Client: The target is nitrogen fixation protein NifU from an unclassified Spiroplasma, possibly just one domain: MTNREIMLKNYSEPEFKKELNGSNVVSEEYKSRSCNDDVVLFFNIDKTIIKEMTFMGEGCAVSTSNANLICKIFTNKNIQECKVIADEYLKMINNETFDRTIMGELLIFEDIRNQRSRKKCATLTMNTFINFITKFY

The starting binder is: NSSKFEIPKDPYDRVLLSVLQAKQDPDLAAELAGTVVLSEKQIKGMAEYLDENVGEKIVEYAKKHGSKEAEESAKELLEKLKKKKAEEENQ

Here is the predicted structure of the unmutated complex.
């Protein structure tokens, strides 16, 4: 599949776009007053493993496909490993040196770093994830 | 379903897991955080998710099992939780 085909599938069939409920579920919301896109991340975590990660919110095709793919990748993954991936992803979008070997399908967003107007859409979800994690550093 | 919850040594993991366990098992949440010397950033983050009851349990655990510094940071967390509750009741 091409990068555009992967992005379109994640936008049109966003299987991870749903709320989670339960006693072990926590959420993190992006609260920007200057942006029409929003995201709420939901985490069902058992020990240090994200058993399921989902999102809700309104966004463009880039932000929606990005959120769906991130939730797919982070589900069933150790939360510290997810933090490493998120940090490296943000380096990629910000034109910094990054570890390509851990990006997987997130590499489809590499060229977005050259489109300033879409950069916020491509960073919304990972910034929300990092904001959640860094509350506890 | 015979697995026991393994308590990590990494202070970041303990703080996060304390928040995650707080509703289900406040005593475990206190054990997880009560020996950690909490930073101001961690106190701010924990206060977004914890209530005063869990804060009291963390202080009690820190008094019994934590360092002097861990007890002091737990008391700062509890004071923040008390201020948060007072502000919510005034709205």
């Amino acid at each position: 599949m091409t990068n555009r085909e992967i992005m379109l599938k994640n936008y049109s069939e966003p299987e991870f776009k749903k709320e989670l409920n339960g006693s072990n579920v926590v959420s993190e919301e992006y609260k920007s007053r200057s942006c029409n896109d929003d995201v709420v991340l939901f985490f069902n975590i058992d020990k240090t493993i994200i058993k399921e990660m989902t999102f809700m919110g309104e966004g463009c095709a880039v932000s929606t496909s990005n959120a769906n793919l991130i939730c797919k990748i982070f589900t069933n993954k150790n939360i510290q490993e997810c933090k490493v991936i998120a940090d490296e992803y943000l380096k990629m979008i910000n034109n910094e040196t990054f570890d390509r070997t851990i990006m997987g399908e997130l590499l489809i967003f590499e060229d977005i770093r050259n489109q300033r107007s879409r950069k916020k859409c491509a960073t919304l979800t990972m910034n929300t994830f990092i904001n959640f994690i860094t509350k506890f550093y | 379903n015979s697995s026991k919850f393994e308590i990590p040594k990494d202070p970041y993991d303990r703080v996060l897991l304390s928040v995650l366990q707080a509703k289900q098992d406040p005593d475990l949440a206190a054990e997880l955080a009560g020996t950690v010397v909490l930073s101001e950033k961690q106190i701010k983050g924990m206060a977004e998710y914890l209530d005063e009851n869990v804060g009291e349990k963390i202080v009690e655990y820190a008094k019994k099992h934590g360092s002097k510094e861990a007890e002091e940071s737990a008391k700062e967390l509890l004071e923040k939780l008390k201020k948060k509750k007072a502000e919510e009741e005034n709205q």

Consultant: All structures here are predicted, and every binding verdict is computed from their interfaces rather than measured.

Client: Does Y49T, in the binder's third helix, weaken or strengthen the predicted association?

Consultant: It weakens it. Threonine replaces a broad aromatic ring, but neither design docks reliably, so contacts cannot explain why. The start remains our reference, the design to beat.

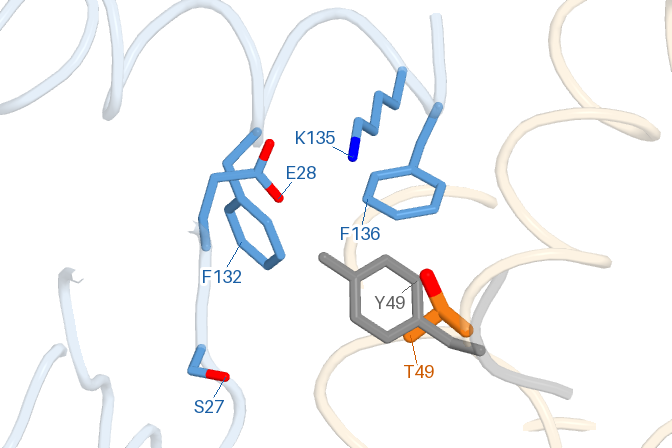
Y49T near target E28, F132, K135 and F136, with the old side chain gray, the new orange and target residues blue. The close-ups each come from a single predicted structure, whose polar contacts are dashed; the discussion ignores those that don't recur across predictions.

Client: Would D10Q in a loop, V15N in helix 1 and G45W in helix 3 together bind less well than the reference?

Consultant: Yes, less well in the prediction. The placement stays uncertain, and no mutation can be singled out.

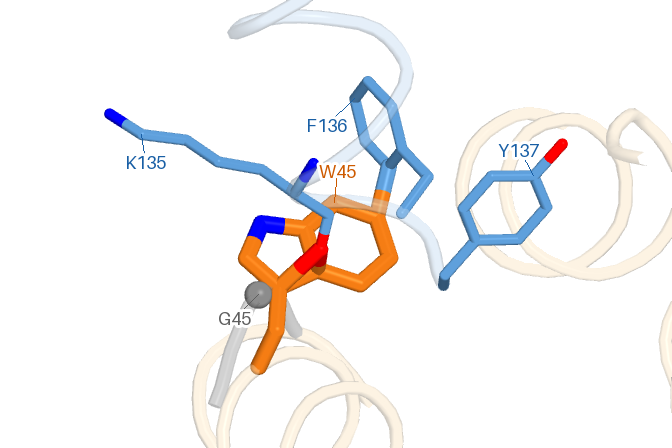
G45W near target K135, F136 and Y137.

Client: What's the verdict on L20M in helix 1, with G45M and Y49A?

Consultant: Unfavourable, with weaker predicted binding. Again there is no trustworthy interface to interpret.

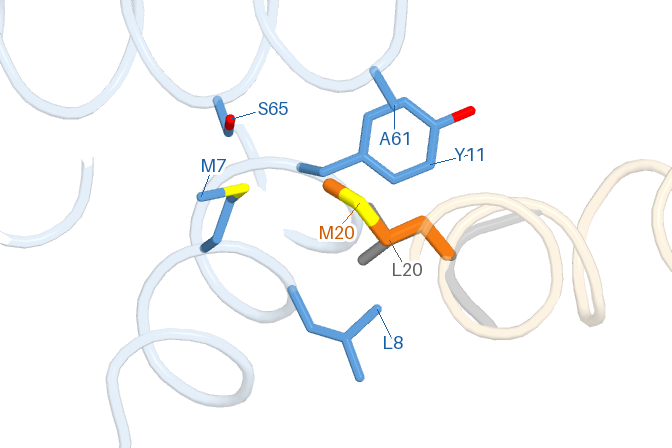
L20M near target M7, L8 and Y11, with the old binder overlaid on the new pose.

Client: For Q21N, in helix 1, which way does predicted binding move?

Consultant: Sharply upward. The binder now docks convincingly, with N21 lying against target K47 and hydrogen bonding to its backbone. Asparagine is one carbon shorter than glutamine, which probably puts its amide at a suitable distance. This becomes the reference.

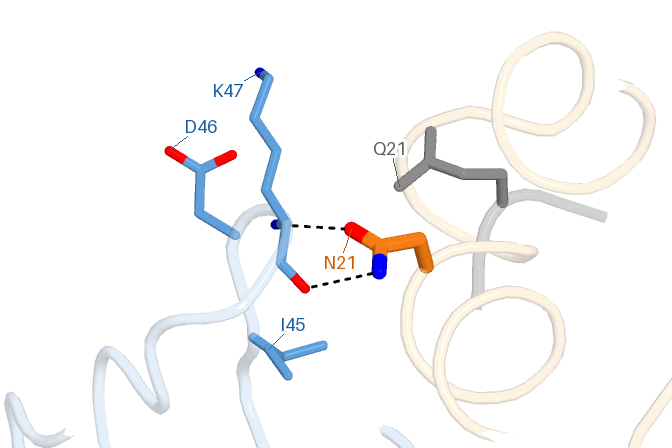
Q21N beside target I45, D46 and K47.

Client: Would E48N, in helix 3, be a gain or a loss?

Consultant: A predicted loss. Binder E48 rests against target K135 and forms a salt bridge, while the shorter, neutral asparagine keeps no lasting contact. That bridge apparently outweighs any repulsion from nearby target E28.

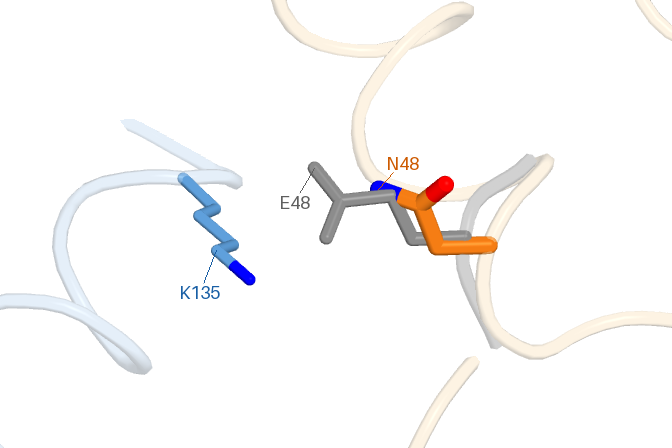
E48N near target K135.

Client: Does Q24R, in helix 1, weaken or strengthen the association?

Consultant: It strengthens it in the model. The glutamine touches and hydrogen bonds to target N24. Arginine instead hydrogen bonds to target N44 and lies against D46, where its length and positive charge plausibly suit the acidic neighbour. R24 joins N21 in the reference.

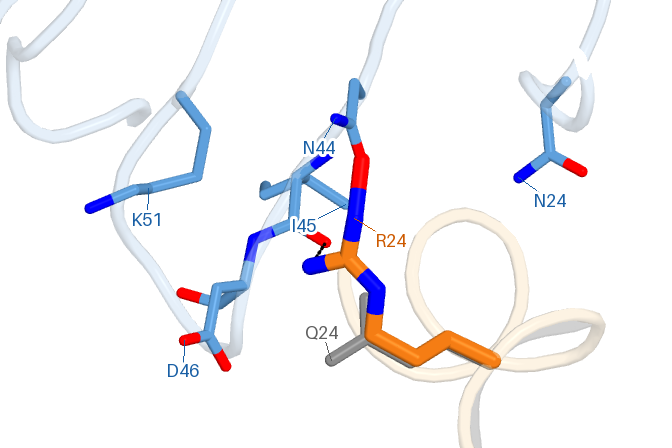
Q24R among target N24, N44, I45 and D46.

Client: Would L20F with K41R and G45A, the latter two in helix 3, bind less well?

Consultant: Yes, much less well, as predicted. Binder L20 nestles against target I45, I79 and F132, and phenylalanine adds V26, F43 and I133. A45 also sits closer to target K135 and F136. But R41 loses the lysine's contacts with target T134 and K135, binder L16 leaves F132 and Y137, and binder D13 loses its hydrogen bond to Y137. Local gains may be displacing the rest of the interface.

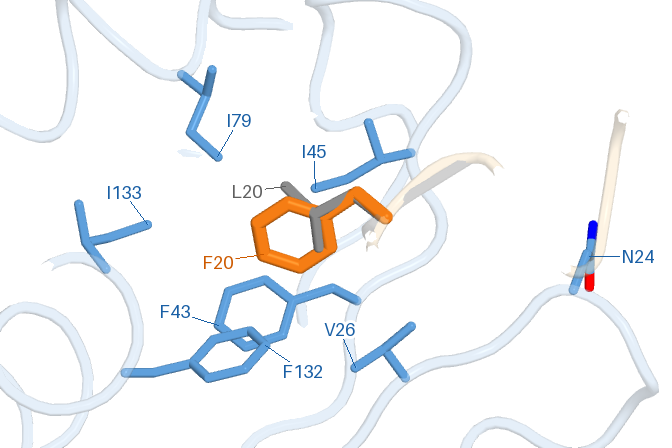
L20F among target V26, F43, I45, I79, F132 and I133.

Client: What's the verdict on N21V?

Consultant: Very unfavourable, with far weaker predicted binding. Valine's side chain cannot hydrogen bond to the target K47 backbone, and it holds no other contact. Binder L17 now meets K47, but F5, L16 and L20 each lose contact with part of the target. The asparagine seems to anchor the pose.

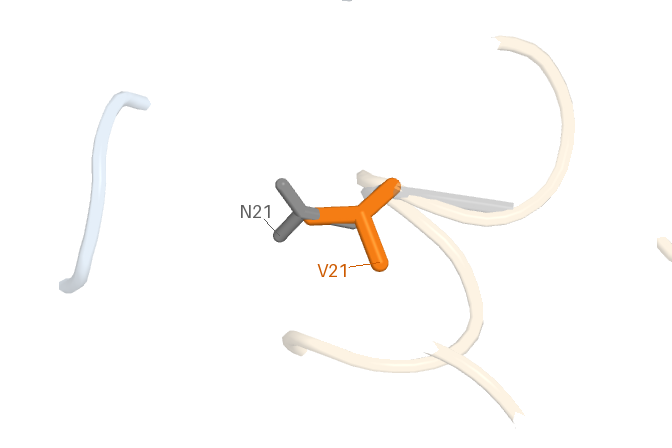
N21V, with the old binder overlaid on the new pose and no target residue close enough to draw.

Client: For E48P, what is the direction of any change?

Consultant: Downward: predicted binding deteriorates. The salt bridge to target K135 disappears, and binder K41 and L20 slip off K135 and I79, respectively. Proline may strain the helix, but asparagine also does worse here, so the missing bridge is the likely common cause.

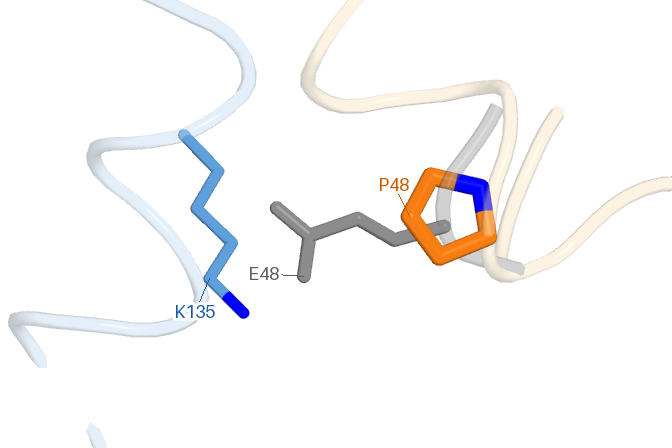
E48P near target K135.

Client: Would D13N in helix 1, with Q42R and E48P in helix 3, be a gain or a loss?

Consultant: A loss, by the prediction. Binder N13 keeps the aspartate's hydrogen bond to target Q80 but drops the one to Y137. R42 engages target F136 just as the glutamine does. Binder Y12 gains contacts while L16 and L20 lose some. E48P again removes the salt bridge and is unfavourable alone, so the other two are hard to judge.

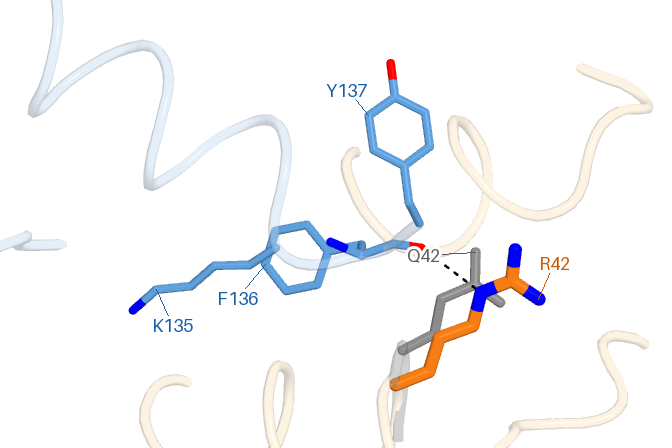
Q42R beside target K135, F136 and Y137.

Client: Does G45M alone weaken or strengthen the association?

Consultant: It greatly weakens the modelled association. Glycine only grazes target K135 and F136, and methionine presses against both. Yet binder D13 loses its bond to target Y137, and L16 leaves F132 and Y137. In this setting, filling the gap may shift helix 1 out of place.

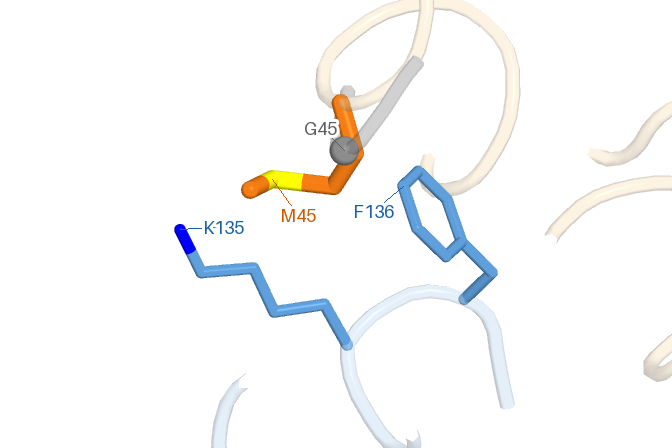
G45M against target K135 and F136.

Client: Would K23Q in helix 1, with K41P and M46L in helix 3, bind less well?

Consultant: Yes, the prediction is far worse. Q23 draws closer to target S23 and N24, hydrogen bonding to the N24 backbone. However, P41 gives up the lysine's bonds to the target T134 and Y137 backbones, and L46 hardly reaches F136, which the methionine rests against. Binder D13 and L16 also release Y137. Losses around the target's C-terminus seem to dominate.

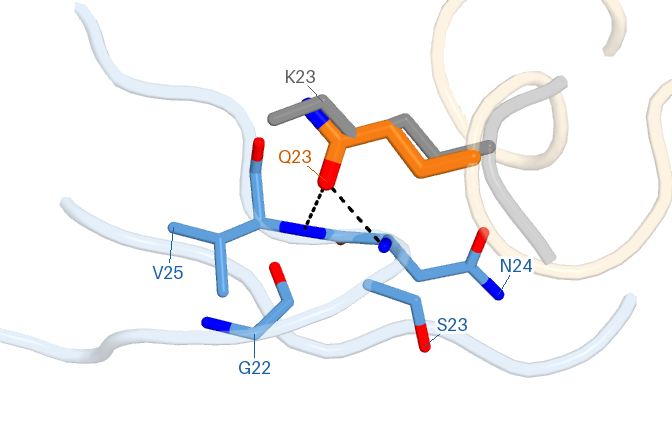
K23Q beside target S23 and N24.

Client: What's the verdict on F5Y, in the binder's opening loop?

Consultant: Unfavourable: computed binding weakens. Both rings lie against target K47 and T48, and the added hydroxyl finds no hydrogen bond. Binder L16, L20 and R24 lose touch with target Y137, I79 and D46, respectively, though the local contacts don't show why.

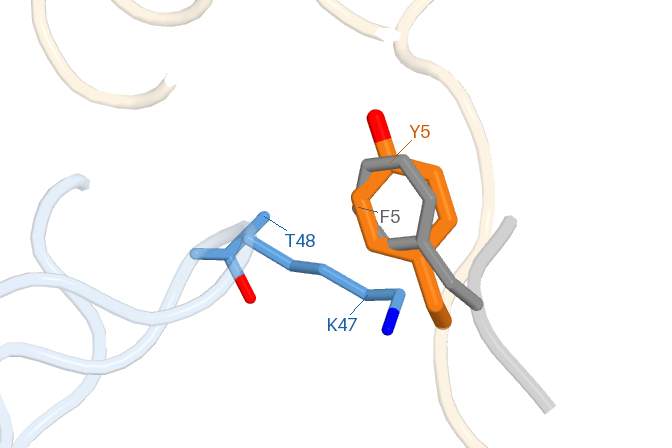
F5Y against target K47 and T48.

Client: For Y12F in helix 1, with R24E and E48R, which way does binding go?

Consultant: Steeply downward in the prediction, and reliable docking is lost. In the reference, binder Y12 touches target Y137, R24 meets D46 and E48 pairs with K135. Reversing both charges could turn attraction into repulsion, though the three effects cannot be separated.

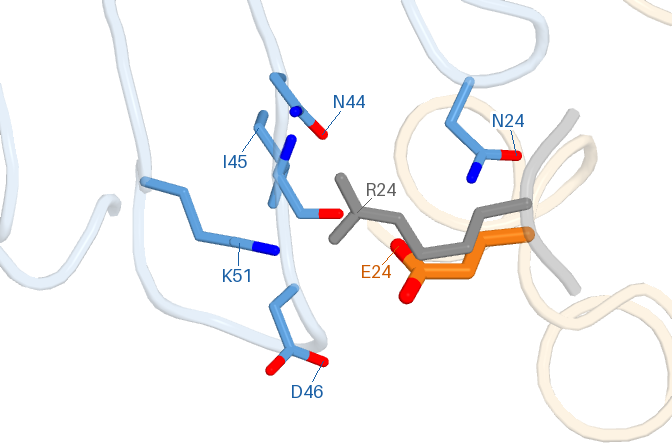
R24E near target N44, D46 and K51.

Client: Would Y12S, K41E and G45L together be a gain or a loss?

Consultant: A predicted gain. Little S12 stays against target Y137 and adds a hydrogen bond to the F136 backbone. L45 covers target K135 and F136, and binder D13 settles against Y137. Meanwhile E41 has no lasting contact, binder Q42 leaves F136 and L20 leaves I79. Since methionine alone at 45 does badly, either leucine's shape or the accompanying mutations may let a side chain fit there. All three enter the reference.

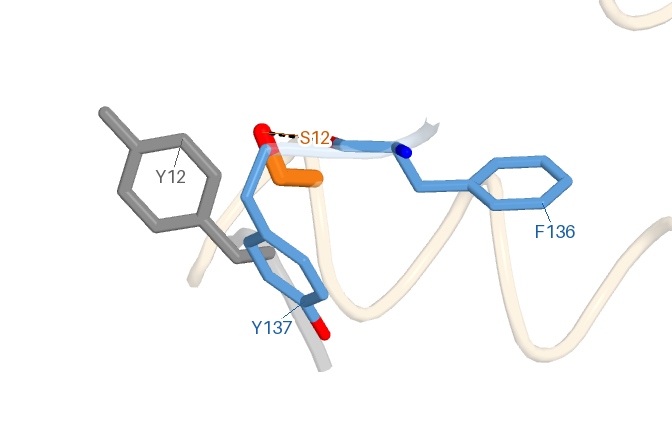
Y12S beside target F136 and Y137.

Client: Do L20F, N21V and L45A weaken or strengthen the association?

Consultant: They weaken it greatly in the model. F20 adds target F43 and I79, and A45 still touches K135 and F136. But V21 forfeits the K47 backbone bond, binder R24 leaves target N44 and D46, and binder K23 leaves N24. N21V is very costly alone, making it the leading suspect.

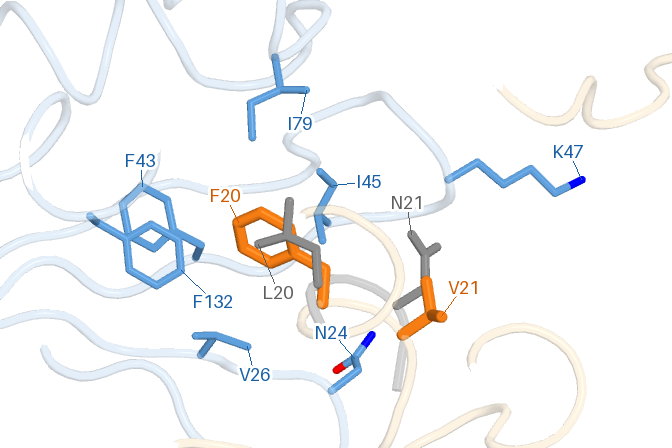
L20F and N21V near target V26, F43, I45, K47 and F132.

Client: Would F5W and S12G, with L16F in helix 1, bind less well?

Consultant: Yes, predicted binding is much poorer. W5 keeps the same partners, target K47 and T48. G12 loses the serine's bond to the F136 backbone and only skims Y137. F16 trades target F132 for I79 while retaining I133, F136 and Y137. The lost bond or the bulkier rings could be responsible.

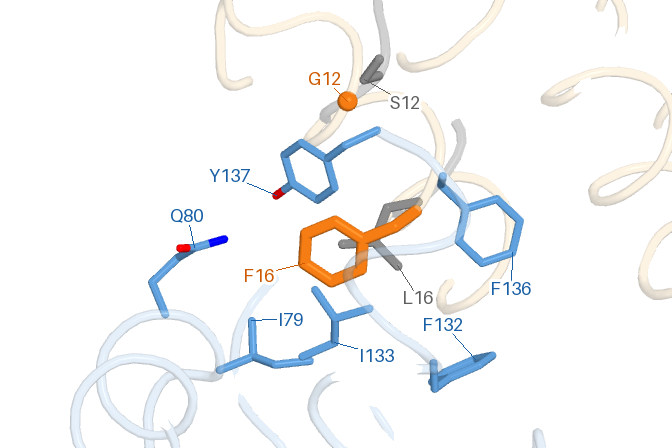
L16F and S12G near target I79, F132, F136 and Y137.

Client: Which design is best overall?

Consultant: The one carrying Y12S, Q21N, Q24R, K41E and G45L, which has a confidently modelled interface and far better predicted binding than the start: NSSKFEIPKDPSDRVLLSVLNAKRDPDLAAELAGTVVLSEEQIKLMAEYLDENVGEKIVEYAKKHGSKEAEESAKELLEKLKKKKAEEENQ

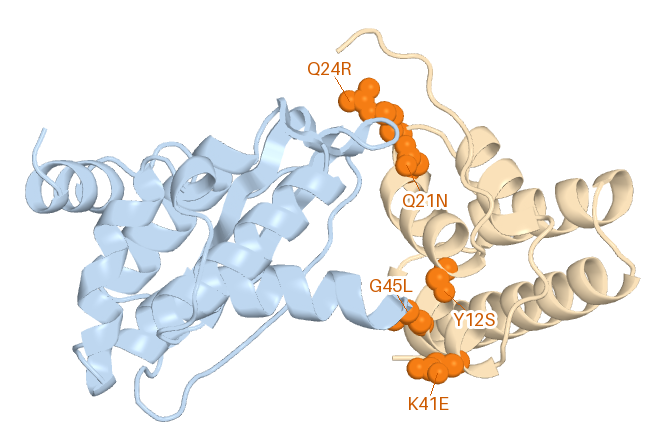
The final complex, with the target pale blue, the binder pale orange and side chains that differ from the start as orange spheres.

Client: So what does this target want from a binder?

Consultant: The predictions favor a hydrophobic face on helix 1 with polar anchors around it. Binder V15, L16, V19 and L20 together cover target V26, I45, F132, I133, F136 and Y137. The clearest single preferences are asparagine at binder 21, for the target K47 backbone, and arginine at 24, for N44 and D46. Binder F5 rests on target K47 and T48.

Toward the target's C-terminus, they favor keeping binder D13 for Y137, E48 for its earlier pairing with K135, and Y49, which touches F132 and hydrogen bonds to E28 and K135. Binder S12, E41 and L45 are supported only as a set.

They argue against valine at binder 21, removing the acid at 48, tyrosine at 5 and methionine alone at 45. Phenylalanine at 16 or 20 appears only in losing combinations, so it warrants caution: more contact at one position can come with a weaker predicted interface overall.